Substitutions in a minibinder designed against a Bacteroidales YcfA family protein

The target was a YcfA family protein from Bacteroidales, with the sequence: MYNRSNITTFAVLKLNKRSMKVVKVSKIIHDLEKAGWRMDRMRGSHREYVHPTKKGTVTVNGKKSDDVCGFLLKSIERQSGMKF

The starting design was a 94-residue minibinder, with the sequence: MSEEEKRREEMLKKLKALAKELLENFEEIEEVEELKSEEAKENAKQMVWETNKNEFINILKEGLSPEEFEKKKKIIENADVEEAKKIFEDILKQ

Structure prediction before any mutation:
Amino acid sequence: MYNRSNITTFAVLKLNKRSMKVVKVSKIIHDLEKAGWRMDRMRGSHREYVHPTKKGTVTVNGKKSDDVCGFLLKSIERQSGMKF
Amino acid sequence: MSEEEKRREEMLKKLKALAKELLENFEEIEEVEELKSEEAKENAKQMVWETNKNEFINILKEGLSPEEFEKKKKIIENADVEEAKKIFEDILKQ
């Protein structure tokens, strides 16, 4: 399993120069579950979510304490149809 | 246009959009001076690919026959970042 915390932290530092929104993985998971998404599979810190009435899946990488922003956050928002 | 042709056209449109976005993400990672290590750049690109790989596979499933899908799925599931980059480039040429 790759060490994802350095990647997430570095991406946040680069993008924070542009006042980018930052969201905890734990908040993303909470909001997904509240909206009816449920975890279908987990491999280490790599979680896949499905929804009973929506097509597709949502991929969430990282520990619950990790930050997500930038193009990784954009990907999760596109996949879920949600804004965090 | 047949239903099959409509599904393949819609699939290609979605794949092109996703492929373009991911290539742009890879280019941005290469340009980040704070990531001086080639290993760090590769790990960042791997994270981008892992976050989007299943979306890519799901788009293929909607547009391909079951036989075509299983063949493509096997290739995509096993692709590293460089293989994925080549796949994106090939898609954008279509």

The target's site combined helical residues (F71, L72, K74, S75, R78, Q79) with strand residues (H46, E48, T59, N61) and a loop (K55 to T57). In the starting binder, helix 1 placed N25 and I29 against target F71 and paired E21 with target R78. Helix 2 supplied nonpolar contacts through M47 and V48 and hydrogen bonds through T51, N52, N54, E55 and N58. All structures and outcomes described here were computational predictions, not laboratory measurements. Each variant was compared with the parent sequence, meaning the best design up to that point.

With V32M, the binder was predicted to grip the target about as well as before. In helix 1, V32 had rested against target F10, whereas the longer methionine lay against target L15. One hydrophobic contact apparently stood in for another, and the substitution was not kept.

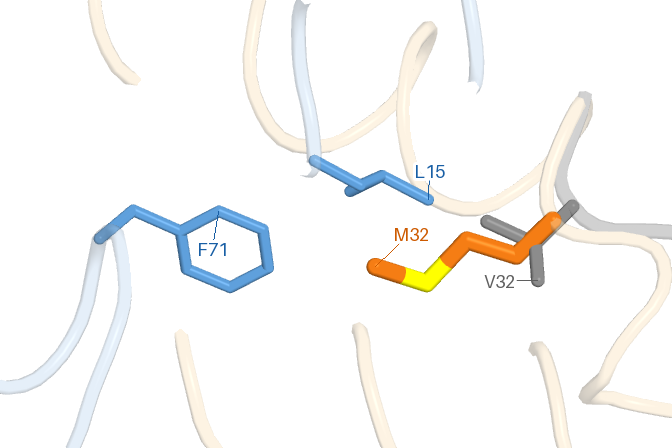
V32M is shown near target L15 and F71, with the old binder laid onto the new pose, the old side chain gray, the new one orange and target residues blue. The close-ups each come from a single predicted structure, whose polar contacts are dashed; only those that persist from model to model count as bonds in the text.

The joint effect of N43M, M47L and E50S on predicted binding was positive. In helix 2, M43 packed against target Y2 and I7, which the asparagine had only grazed. L47 retained contact with target N61 and L72 and exchanged I7 for T8. S50 formed hydrogen bonds to target H46 and N61, where the longer glutamate had made only marginal contact. Better packing and a better-fitting polar group may both have helped, but their contributions were not separated. This variant became the parent sequence.

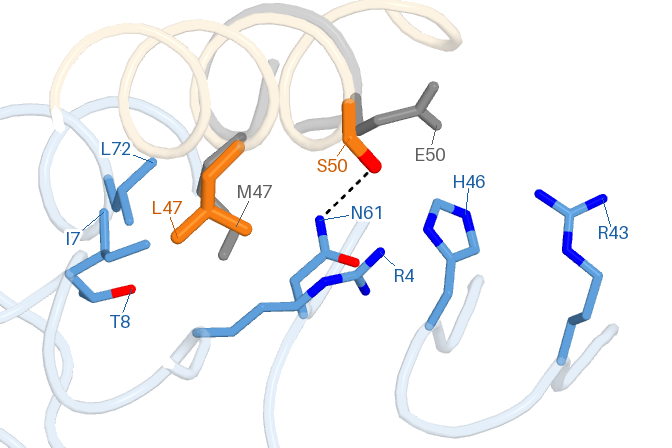
M47L and E50S are shown with target residues including I7, T8, H46, N61 and L72.

Engineered into the parent sequence, N25E loosened predicted binding. Both side chains lay against target F71, but the surroundings shifted. Binder E21 and L22 gained contact with F71 and E21 formed a salt bridge to target K74, while binder I29 left F71 and S50 lost its hydrogen bond to target H46. A charge beside the aromatic ring may have been unfavorable, and N25 was retained.

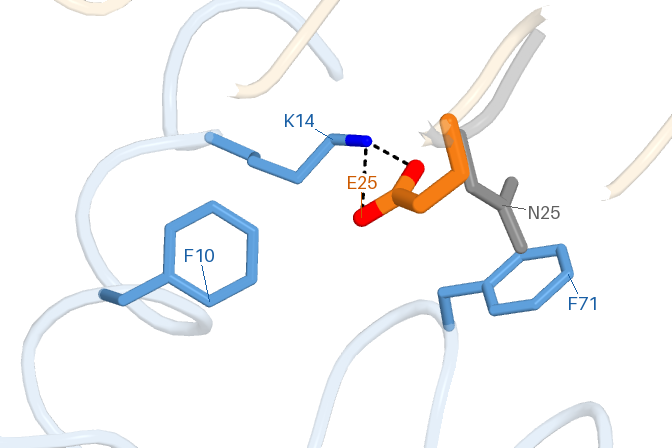
N25E is shown with target F10, K14 and F71.

With V48Y, the modelled grip on the target was about the same. Valine and tyrosine both packed against target F71 from helix 2, suggesting that there was room for a ring but little to gain from one. The parent sequence kept V48.

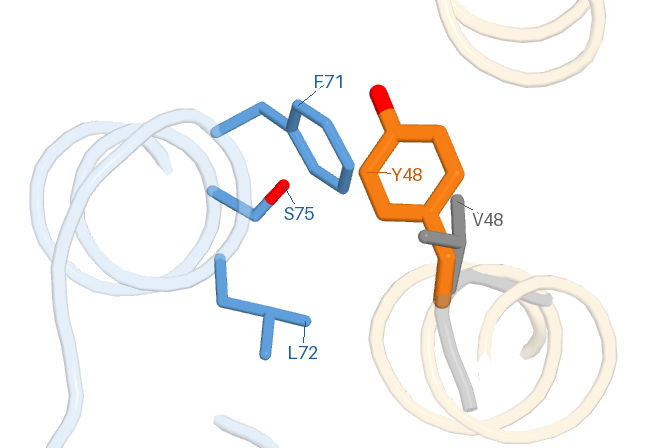
V48Y is shown with target F71, L72 and S75.

The effect of T51Y, E55M and N58H on predicted binding was strongly negative. In the parent sequence, T51 had hydrogen-bonded to target N61 and touched L72, E55 had engaged target R78 and Q79, and N58 had hydrogen-bonded to target T57. The variant could not be placed reliably on the target and was discarded. Crowding at position 51 and loss of charge at 55 were plausible causes, though neither was tested alone.

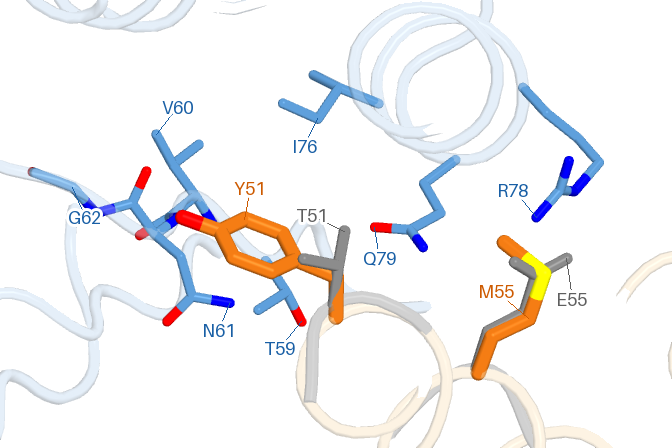
T51Y and E55M are laid onto the earlier design's pose, near target residues including T59, N61, R78 and Q79.

Introduced into the parent sequence, E28R greatly weakened predicted binding. In helix 1, E28 had lightly brushed target L15 and F71, and the arginine brushed only L15. So small a change in contacts did not explain so large a loss. E28 was retained.

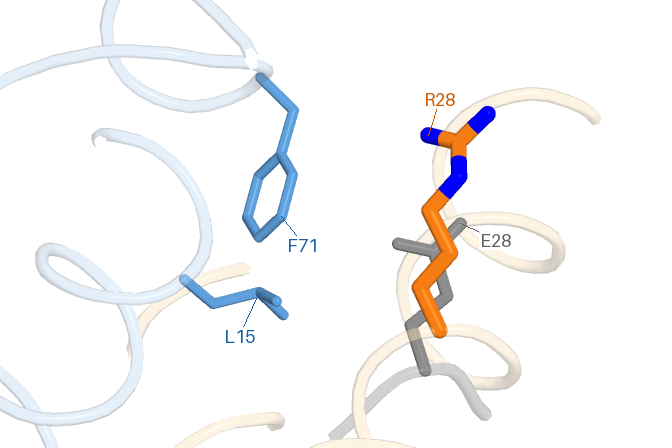
E28R is shown with target L15 and F71.

With E21D, N25E and E55G, the binder was expected to hold the target far less well. E21 and E55 had each formed a salt bridge to target R78, and N25 had lain against target F71. No dependable bound arrangement emerged for the variant. Aspartate shortens the reach of the charge, and glycine removes it and tends to destabilize helices. Either could have added to the penalty already seen for N25E, and none of the three was kept.

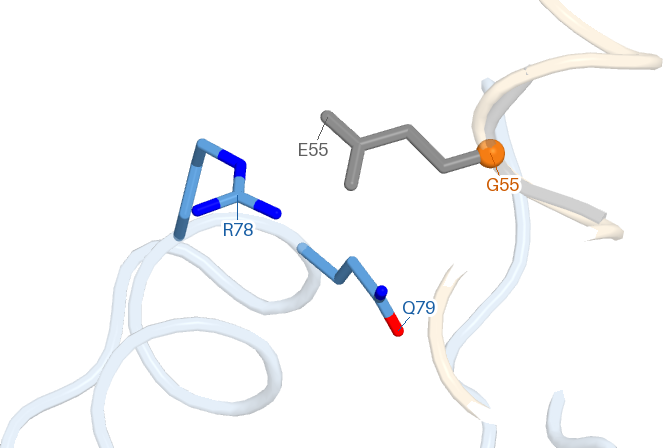
E55G is laid onto the earlier design's pose beside target R78 and Q79.

The effect of A44R on computed binding was positive. In helix 2, the alanine had grazed target I7, whereas the arginine grazed target F71. Neither made a substantial contact, so the source of the gain remained unclear. A44R was carried forward, joining N43M, M47L and E50S in the parent sequence.

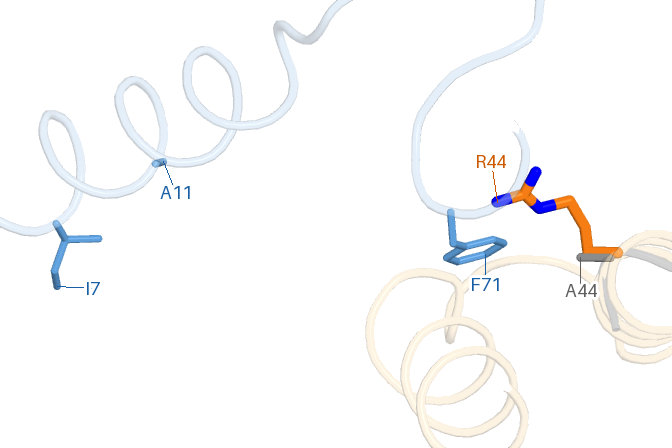
A44R is shown with target I7, A11 and F71.

Built into this parent sequence, N25W loosened predicted binding. Tryptophan preserved the asparagine's contact with target F71 and also reached K74, yet the extra contact brought no benefit. Together with N25E, this suggested that the position suited a compact, neutral side chain. N25 stayed.

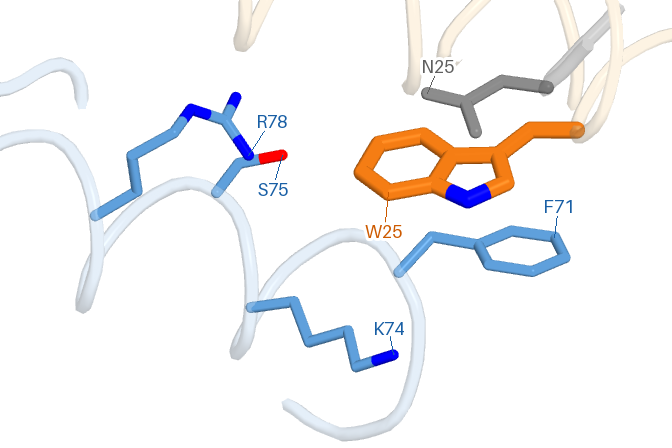
N25W is shown with target F71, K74, S75 and R78.

With A40K, L47E and S50E, the predicted grip was far worse. Position 40 made no consistent target contact with either side chain. E47 still touched target L72 but lost the leucine's contact with N61, and E50 gave up the serine's hydrogen bonds to target H46 and N61. A carboxylate against a nonpolar side chain and the missing bonds were both likely costs, although their shares were unknown. The variant was dropped.

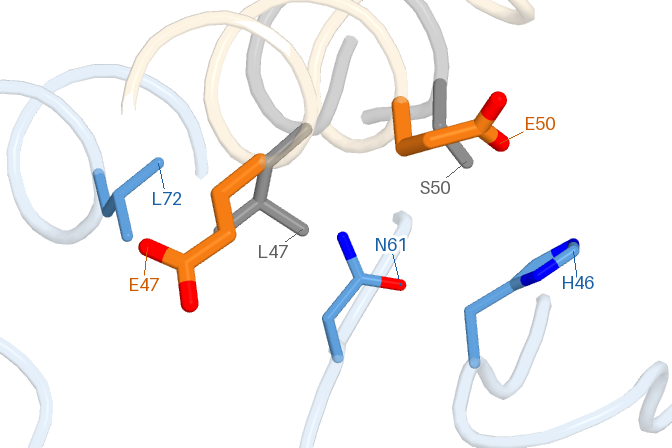
S50E and L47E are shown with target H46, N61 and L72.

The effect of N54V on predicted binding was roughly neutral. Valine could not form the asparagine's hydrogen bond to target E48, but it packed against E48 and T57. Elsewhere, binder E21 and L22 replaced E28 and I29 against target F71, and binder R44 met target L72. Gains and losses seemed to cancel, and the parent sequence kept N54.

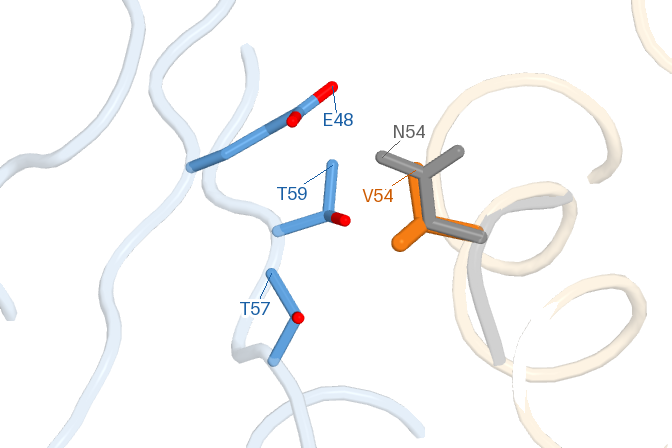
N54V is shown with target E48, T57 and T59.

Engineered into the parent sequence, L18V weakened modelled binding. Both side chains only skimmed target R78, so the contacts offered no explanation. The shorter, beta-branched valine may have supported helix 1 less well, and L18 was retained.

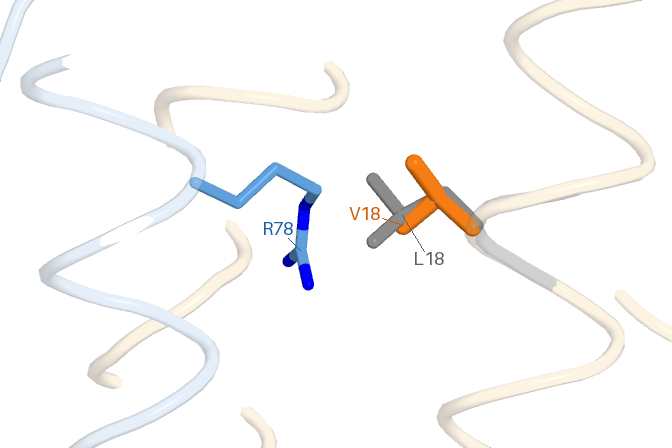
L18V is shown near target R78, with the old binder laid onto the new pose.

With E62R, the binder was predicted to grip the target less well. The glutamate had made glancing contact with target K55, and the arginine did so with K55 and G56. Placing a positive charge near that lysine may have been unfavorable. Binder E21 and L22 again replaced E28 and I29 against target F71, but that shift had accompanied N54V without a net penalty. The substitution was not kept.

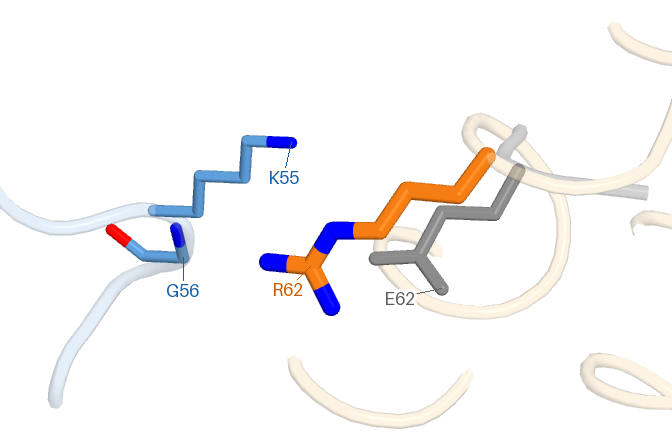
E62R is shown with target K55 and G56.

The effect of E21Y on predicted binding was strongly negative. The glutamate had linked helix 1 to target R78 through a salt bridge, and with tyrosine the binder's placement became uncertain. This single substitution showed that the position was sensitive, probably through loss of the charge, the bulk of the ring, or both. E21 stayed.

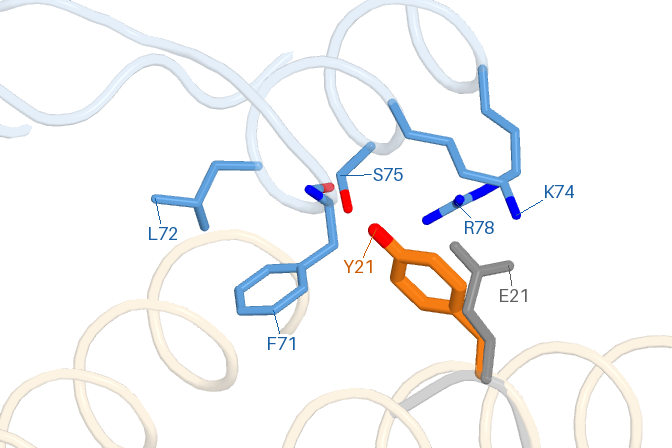
E21Y is laid onto the earlier design's pose near target F71, L72, K74, S75 and R78.

Introduced together into the parent sequence, E21S, E42Q and L47M greatly loosened predicted binding. E21 had paired with target R78 and L47 had lain against target N61 and L72, while E42 had no lasting target contact. The variant gave no trustworthy complex and was set aside. The result fitted a need for glutamate at position 21, although the other substitutions could have contributed.

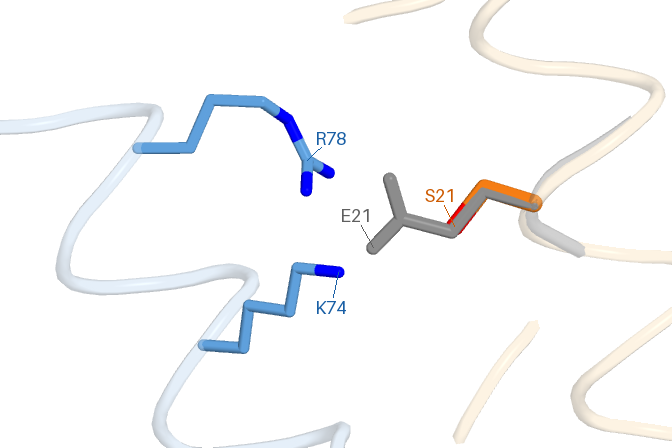
E21S is laid onto the earlier design's pose beside target K74 and R78.

With S50N, N52F and E55K, the expected grip on the target was far worse. S50 had hydrogen-bonded to target H46 and N61, N52 to target S75 and R78, and E55 had engaged target R78 and Q79. The new contacts could not be assigned with confidence. Phenylalanine cannot make the amide's hydrogen bonds, and lysine would be expected to repel R78, but no single cause was isolated. The parent sequence was unchanged.

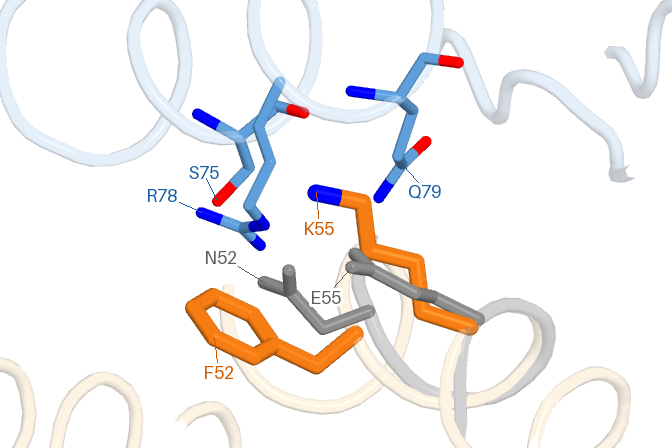
E55K and N52F are laid onto the earlier design's pose near target S75, R78 and Q79.

The best design overall carried N43M, A44R, M47L and E50S. Its interface was modelled with confidence, and it was predicted to bind far better than the starting design.

Its sequence was: MSEEEKRREEMLKKLKALAKELLENFEEIEEVEELKSEEAKEMRKQLVWSTNKNEFINILKEGLSPEEFEKKKKIIENADVEEAKKIFEDILKQ

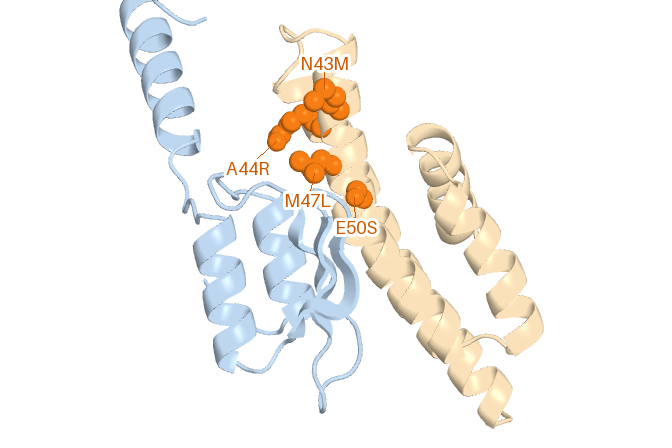
The final complex is shown with the target in pale blue, the binder in pale orange and the side chains that differ from the start as orange spheres.

Overall, the predictions favored a binder that met target R78 with glutamates at positions 21 and 55 and an asparagine at 52. On the target's strands and loop, they favored short polar side chains: binder S50 and T51 at target N61, S50 also at H46, and N58 at T57. Target F71 and L72 were covered by nonpolar binder residues I29, L47 and V48, flanked by a compact, neutral N25 and by E28. Several of these preferences rested on combined substitutions or on contacts alone. Arginine was favored over alanine at 44 for no evident reason, while tyrosine at 48 and valine at 54 were merely tolerated.

The predictions disfavored variants that removed the acidic partners of target R78, put large aromatic side chains at binder positions 21, 25, 51 or 52, or placed glutamate at 25, 47 or 50. They also disfavored arginine at 28 or 62 and valine at 18, even though those positions had made little contact with the target when they were changed.